# Single-residue changes in a nanobody against a Brachyspira ascorbate-specific PTS EIIA component

Target, the EIIA component or possibly one domain of it: MLKELLKDNIQIIDSVSDWQEALSIGAYCLLKKGFIKEEYIKAIINDVYKYGPYIVLTDGVAMPHSRPENGVIKKSMSLLKVRNAVDFYKTEKKVYLFFTLAAEDSNSHQDAVLELADFLCDNEKLNKLITEDLNEKEILNLI

Starting nanobody (VHH), numbered sequentially along the chain: QVQLQESGGGLVQPGGSLRLSCAASGTEYGLYAMGWYRQAPGKERELVASILINDDKKYAESVEGRFTISRDNVKNTLYLQMNSLKPEDTAMYYCRDKVTQSWGQGTQVTVSS

In silico complex, binder last:
């Protein structure tokens, strides 16, 4: 479930210098825990340059990810919340929430996307997550 | 707990060079996302250069072409090579770990005749 994936994988910061920094910081805990390889982070950034802002799901939210062969070790997800809006590559959309996804295969990817999509459709919960000063425990309770 | 110690600052003439070092300890994954910042008297602290895990580097416009950020993950040390120094580069220079949001104590760079 989304809550179980995100436990101990949530970070909140005030601001970042750019979207590449956001992607790097957002993936850090997965790298530290051994769920992804360093090359996975590089692949996500390179894929954005190559294919555009495909990871921006809606205004306020991105789901950084790449193909499993680019360095996924274990199914995992992290959340980075940035309090100040982050400008993203070649789009007018602003991003506050970075849900980094590492999926081992197509089924794990689809399951994670569906669980995240269910949360993102709840506009009240989404707006609360973006705008309120919640700690990690409160974020987990919201999700 | 990440701890950062800058060194290599000093007094230098215009056009000269300095190499700043930032020794990091207590890191769980080494030098992941790092930056050099500077603060001149009476001004806000500003980003000078940054380096990410993918070796993506960014520089302030005022230093591009003159400064080079690099890292040595064996020595756990971040570097800033500063060439063609100008009086306006005079500032306290700080190392930052962007993941933990930690700062070093700073090292002074003074560029004057």
């Amino acid at each position: 479930m989304l809550k179980e994936l995100l436990k101990d994988n949530i970070q909140i910061i005030d601001s970042v210098s750019d979207w590449q920094e956001a992607l790097s910081i957002g993936a850090y805990c997965l790298l530290k825990k051994g769920f992804i390889k360093e090359e996975y982070i590089k692949a996500i950034i390179n894929d954005v340059y190559k294919y555009g802002p495909y990871i921006v799901l809606t205004d306020g939210v991105a789901m950084p990810h790449s193909r499993p062969e680019n360095g996924v070790i274990k199914k995992s997800m992290s959340l980075l919340k940035v309090r100040n809006a982050v400008d993203f590559y070649k789009t007018e959309k602003k991003v506050y929430l970075f849900f980094t996804l590492a999926a081992e295969d197509s089924n794990s990817h689809q399951d994670a996307v569906l669980e995240l999509a269910d949360f993102l459709c709840d506009n009240e919960k989404l707006n609360k997550l973006i705008t309120e000063d919640l700690n990690e425990k409160e974020i987990l309770n919201l999700i | 707990q990440v701890q950062l110690q800058e060194s290599g600052g000093g007094l230098v003439q215009p056009g000269g060079s300095l190499r700043l070092s930032c020794a990091a300890s207590g890191t769980e994954y080494g030098l992941y996302a790092m930056g050099w910042y500077r603060q001149a008297p009476g001004k806000e602290r500003e980003l000078v250069a940054s380096i990410l895990i993918n070796d993506d580097k960014k520089y302030a416009e005022s230093v591009e072409g003159r400064f080079t950020i690099s890292r040595d993950n064996v020595k756990n040390t971040l570097y800033l090579q500063m060439n063609s120094l100008k009086p306006e580069d005079t500032a306290m220079y700080y190392c930052r770990d962007k993941v933990t949001q930690s700062w070093g104590q700073g090292t002074q760079v003074t560029v004057s005749s």

The site comprised a helical target surface, including Gln20, Glu21, Ser24, Ile25, Tyr28, Leu31, Lys32, Glu38, Ile41, Lys42 and Ile45, bordered by a strand (Gln11 to Ile13) and loop residues including Ser17 and Asp18. The nanobody engaged it through all three CDRs. All structures and outcomes described here were computed, and none was measured. Each mutant was built from and compared with the working design, the best sequence up to that point.

## Tyrosine 32 to phenylalanine

In the model, changing tyrosine 32 to phenylalanine was a loss for binding. This CDR1 tyrosine had packed against target Ser24, Tyr28, Leu31 and Ile41 and hydrogen-bonded to the Ser24 backbone. Phenylalanine preserved the packing but not the bond, suggesting that the hydroxyl helped anchor the ring.

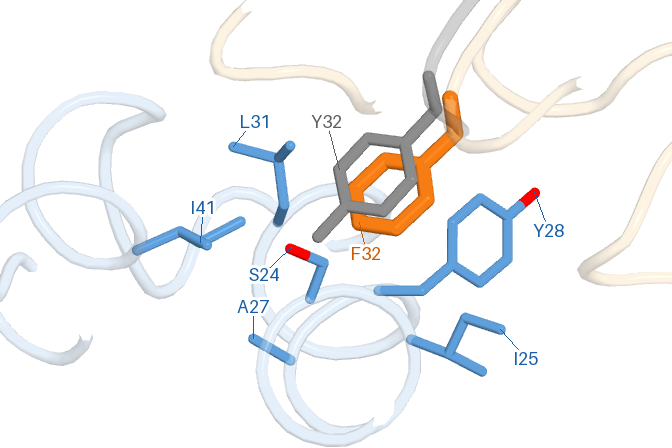
Tyrosine 32 (old side chain, gray) to phenylalanine (new, orange), with target residues in blue, including Ser24, Tyr28, Leu31 and Ile41. These views use one predicted model apiece and draw its polar contacts as dashes; the description keeps to bonds found in a majority of the models.

## Aspartate 56 to histidine

Following the change of aspartate 56 to histidine, the target was predicted to be bound better than by the working design. The CDR2 aspartate had only grazed target Gln20, whereas histidine packed against it and hydrogen-bonded to both Gln20 and Asp18. Replacing a negative charge near Asp18 with a hydrogen-bond donor probably helped. Binder Asn54 also bonded to Gln20, while Lys58 traded its Asp18 salt bridge and Gln20 bond for contact with target Ser17. His56 was carried forward.

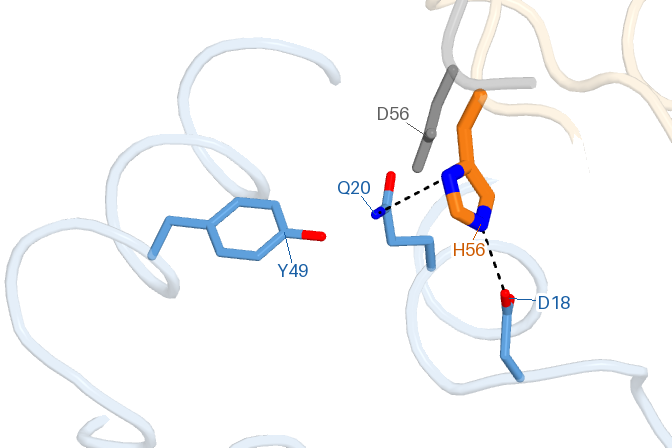
Aspartate 56 to histidine, with target Asp18, Gln20 and Tyr49.

## Valine 99 to lysine

For valine 99 to lysine, the predicted outcome was a loss of affinity. Both CDR3 residues rested on target Tyr28 and bonded through their backbone to Gln11, so the new charge found no partner. The cost may have arisen in CDR1, where binder Glu28 lost its salt bridge to target Lys32 and Tyr29 its bond to Glu38, although new backbone bonds formed nearby.

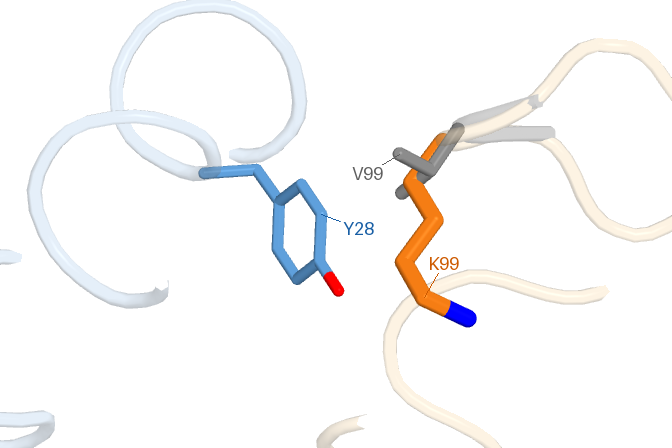
Valine 99 to lysine, beside target Tyr28.

## Leucine 52 to isoleucine

Changing leucine 52 to isoleucine raised the binder's predicted affinity. This CDR2 position kept its packing on target Gln20 and Glu21 and added Ser24. Elsewhere, binder Ala33 met target Ile25, Ser50 bonded to Ser17 and Lys58 touched Asp18 again, although the bonds from Tyr29 to Glu38 and Asn54 to Gln20 disappeared. Branching closer to the backbone may have seated the loop more snugly. Ile52 joined the working design.

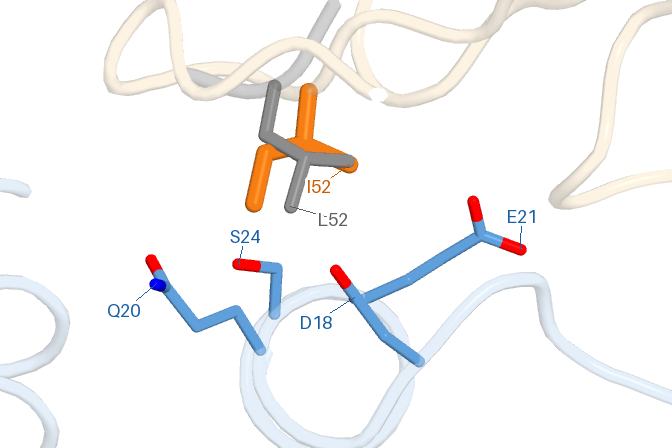
Leucine 52 to isoleucine, with target Asp18, Gln20, Glu21 and Ser24.

## Alanine 33 to leucine

By prediction, alanine 33 to leucine was a large loss for binding. The CDR1 alanine had lain against target Ile25, but the mutant could not be placed reliably on the target. The site probably had room for little more than a methyl group.

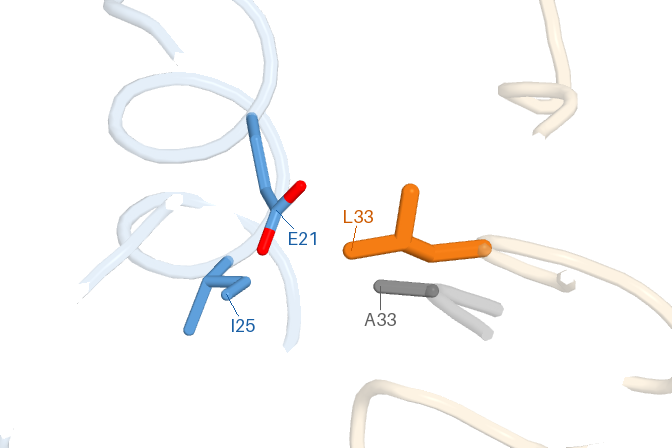
Alanine 33 to leucine, with target Glu21 and Ile25.

## Histidine 56 to isoleucine

After histidine 56 was changed to isoleucine, the target was expected to be bound less well than by the working design. Isoleucine packed on target Gln20 and Ile45 but could not reproduce the hydrogen bonds to Asp18 and Gln20, and binder Ser50 lost its bond to Ser17. Nonpolar contact was apparently a poor substitute at this polar edge.

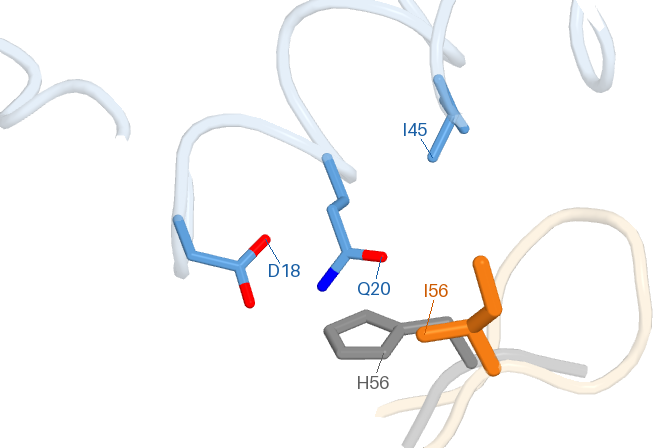
Histidine 56 to isoleucine, with target Asp18, Gln20 and Ile45.

## Isoleucine 53 to leucine

Isoleucine 53 to leucine gave a computed loss of affinity. The CDR2 isoleucine had packed on target Glu38, and leucine extended this to Ile41 and Lys42. The contacts did not explain the decline.

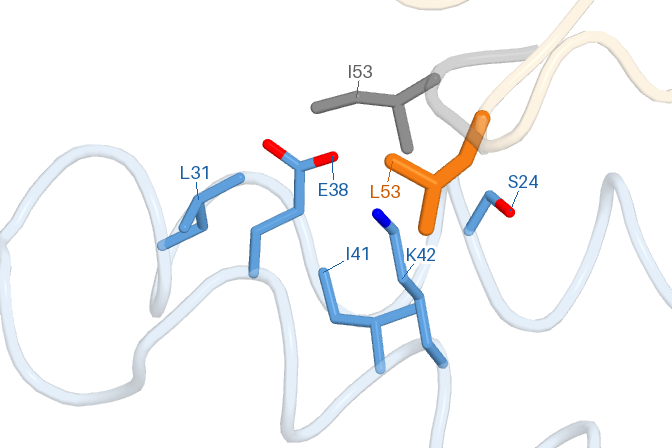
Isoleucine 53 to leucine, with target Ser24, Leu31, Glu38, Ile41 and Lys42.

## Tyrosine 32 to serine

Changing tyrosine 32 to serine sharply lowered the predicted affinity. Serine touched target Tyr28 and bonded to Ser24 through its own backbone, but the ring's packing on Ser24, Leu31 and Ile41 was gone. Binder Gln101 also lost its bonds to the backbone of target Ile12 and Asp14. New contacts elsewhere apparently could not make up for the vacated space.

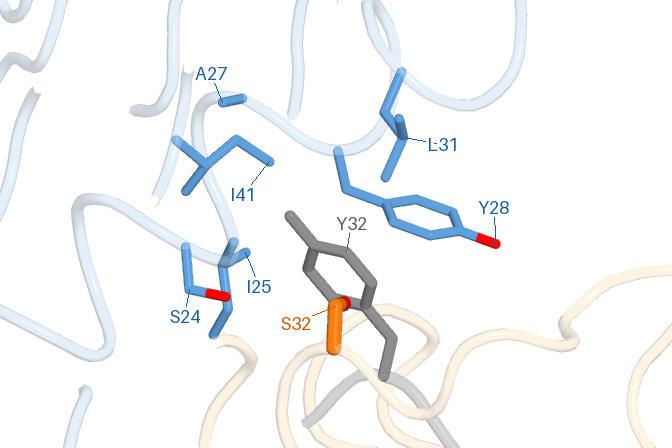
Tyrosine 32 to serine, with target Ser24, Tyr28, Leu31 and Ile41.

## Serine 50 to lysine

In the model, serine 50 to lysine was a major loss for binding. Like serine, the CDR2 lysine bonded to target Ser17, and it added salt bridges to Asp18 and Glu21. However, binder Ala33 left Ile25, His56 lost its Gln20 bond and Lys58 left Asp18. The longer side chain may have displaced its neighbours despite the complementary charge.

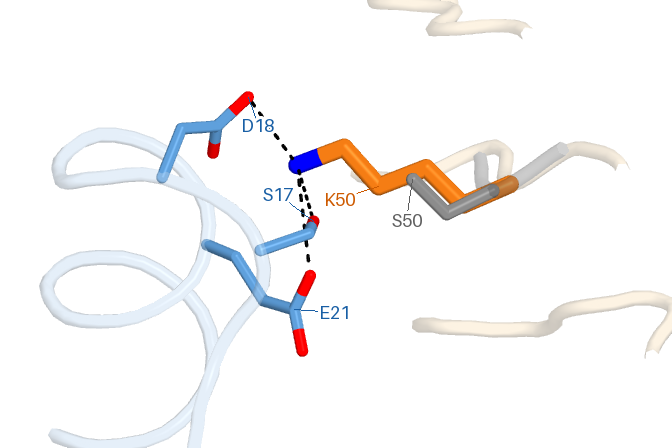
Serine 50 to lysine, with target Ser17, Asp18 and Glu21.

## Alanine 33 to glutamate

Following the change of alanine 33 to glutamate, the target was predicted to be bound far worse than by the working design. No dependable binding geometry emerged in place of the alanine's contact with target Ile25. Added bulk was again a likely cause, perhaps compounded by repulsion from target Glu21.

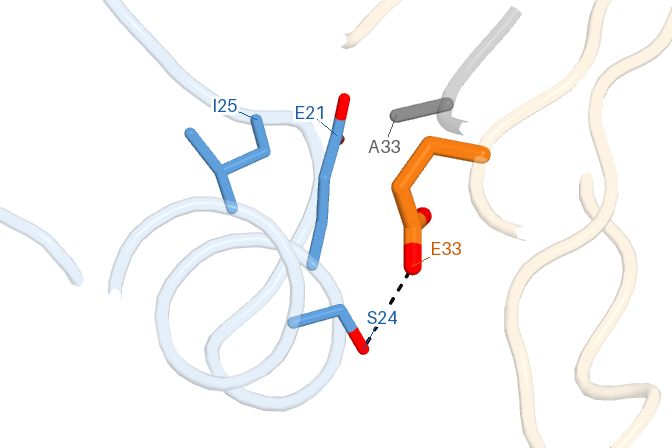
Alanine 33 to glutamate, with target Glu21, Ser24 and Ile25.

## Alanine 33 to tyrosine

For alanine 33 to tyrosine, the predicted outcome was a large loss of affinity. This complex, too, could not be modelled with confidence. Aliphatic, acidic and aromatic replacements had all fared similarly, pointing to size as the constraint beside target Ile25.

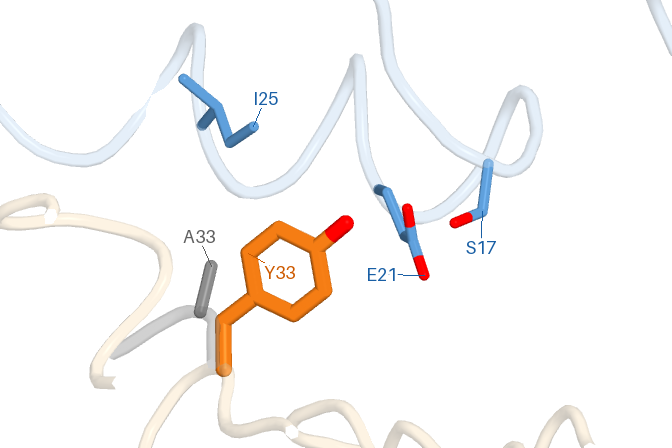
Alanine 33 to tyrosine, with target Ser17, Glu21 and Ile25.

## Histidine 56 to tyrosine

Changing histidine 56 to tyrosine reduced the expected affinity. Tyrosine packed on target Asp18 and Gln20 and retained the hydrogen bond to Asp18, but not that to Gln20. The compact imidazole, with a nitrogen on either side of the ring, seemed better suited to bridging both residues.

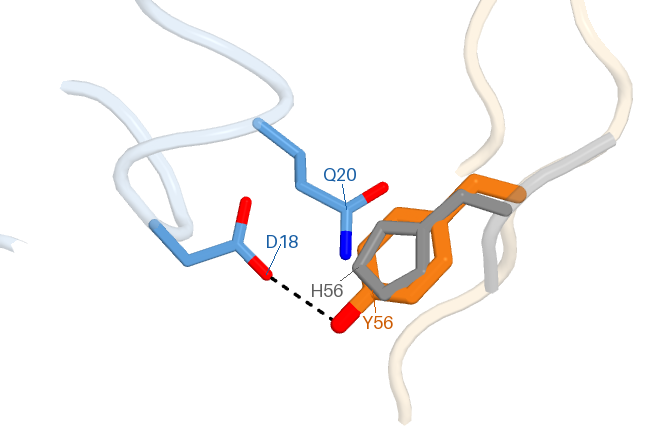
Histidine 56 to tyrosine, with target Asp18 and Gln20.

## Tyrosine 32 to tryptophan

By prediction, tyrosine 32 to tryptophan was a severe loss for binding. Tryptophan kept the bond to the target Ser24 backbone and all of tyrosine's packing partners, and added Glu38. Binder Gln101 lost its bond to the Asp14 backbone, while Tyr29 gained one to that of Lys32. These shifts hardly accounted for so large an effect, although the bigger ring may have strained the fit.

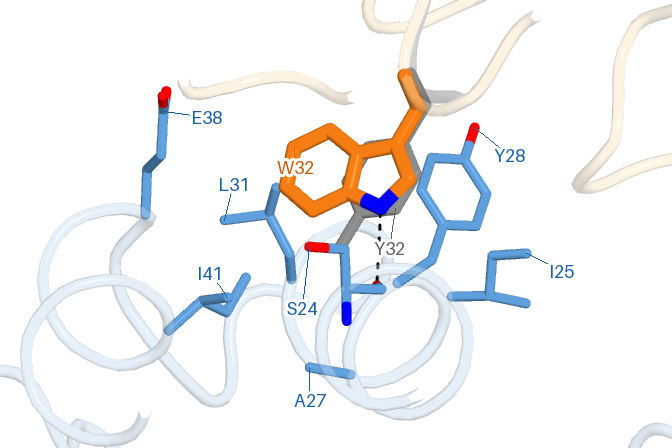
Tyrosine 32 to tryptophan, with target Ser24, Tyr28, Leu31, Glu38 and Ile41.

## Tyrosine 29 to lysine

With tyrosine 29 changed to lysine, the target was predicted to be bound more weakly than by the working design. The CDR1 tyrosine had covered target Tyr28 and Leu31, whereas lysine reached only Tyr28 and formed no salt bridge with nearby Glu38. A broad ring probably suited this hydrophobic patch better than a flexible, charged chain.

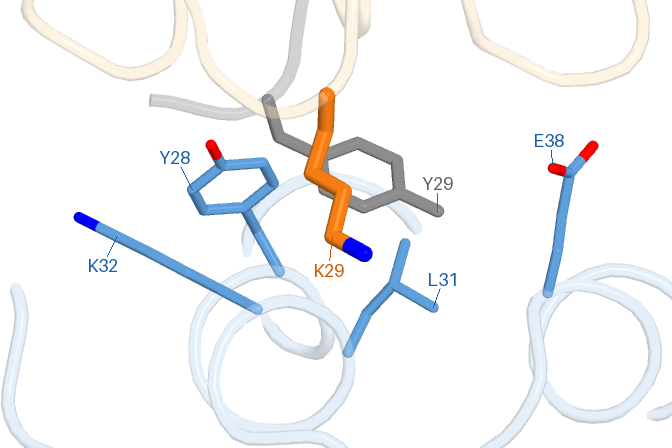
Tyrosine 29 to lysine, with target Tyr28, Leu31, Lys32 and Glu38.

## Isoleucine 53 to phenylalanine

Isoleucine 53 to phenylalanine gave a computed gain of affinity. Where isoleucine had packed on target Glu38 alone, the ring spanned Ser24, Glu38, Ile41 and Lys42. Leucine had also reached Ile41 and Lys42 yet fared worse, so the benefit plausibly came from the flat aromatic shape and its reach to Ser24. Phe53 was retained.

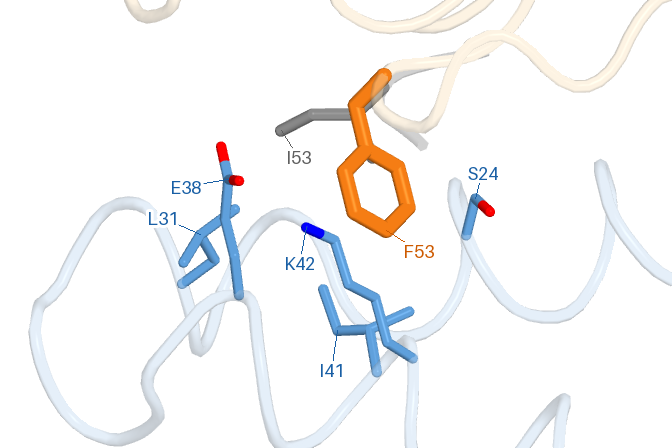
Isoleucine 53 to phenylalanine, with target Ser24, Leu31, Glu38, Ile41 and Lys42.

## Asparagine 54 to aspartate

Changing asparagine 54 to aspartate greatly lowered the predicted affinity. The CDR2 asparagine had only brushed target Gln20, Lys42 and Ile45, and aspartate made no persistent contact. Binder Ser50 lost its bond to target Ser17, Ile52 left Gln20 and Phe53 left Ser24. The new charge, or the missing amide, may therefore have unsettled the whole loop.

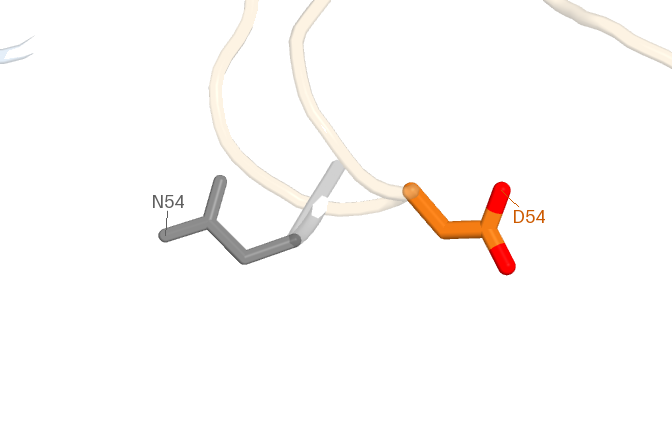
Asparagine 54 to aspartate, with the previous binder overlaid on the new pose and no target residue near enough to draw.

## The final design and what the target favored

The best design overall combined aspartate 56 to histidine, leucine 52 to isoleucine and isoleucine 53 to phenylalanine, all in CDR2. It was predicted to bind far better than the starting nanobody, with a confidently modelled interface.

Final sequence: QVQLQESGGGLVQPGGSLRLSCAASGTEYGLYAMGWYRQAPGKERELVASIIFNDHKKYAESVEGRFTISRDNVKNTLYLQMNSLKPEDTAMYYCRDKVTQSWGQGTQVTVSS

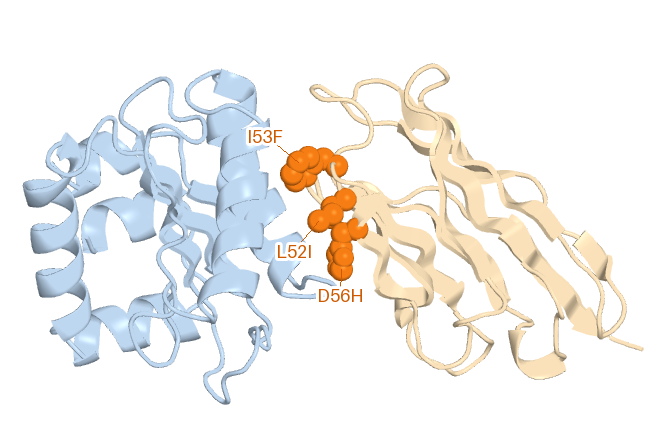
The final complex, with the target pale blue, the binder pale orange and the changed side chains as orange spheres.

The predictions favored aromatic residues against the target's helices: binder Tyr29 over Tyr28 and Leu31, Phe53 across Ser24, Glu38, Ile41 and Lys42, and Tyr32, whose size and bond to the Ser24 backbone both appeared to matter. They favored small side chains at binder positions 33 and 50, with alanine against Ile25 and serine bonded to Ser17. Isoleucine suited position 52, beside Gln20 and Glu21, and histidine suited position 56, bridging Asp18 and Gln20. Valine at 99 and asparagine at 54 were best left in place. Salt bridges from binder Glu28 to target Lys32 and Lys98 to Glu21, and bonds from Gln101 to the target backbone, were also present, although those positions were never varied.

The predictions disfavored bulk at 33, any tested replacement of Tyr32, lysine at 29, 50 or 99, leucine at 53, aspartate at 54, and aspartate, isoleucine or tyrosine at 56. Extra contacts or salt bridges alone did not ensure a predicted gain; the side chain apparently also had to fit without dislodging its neighbours.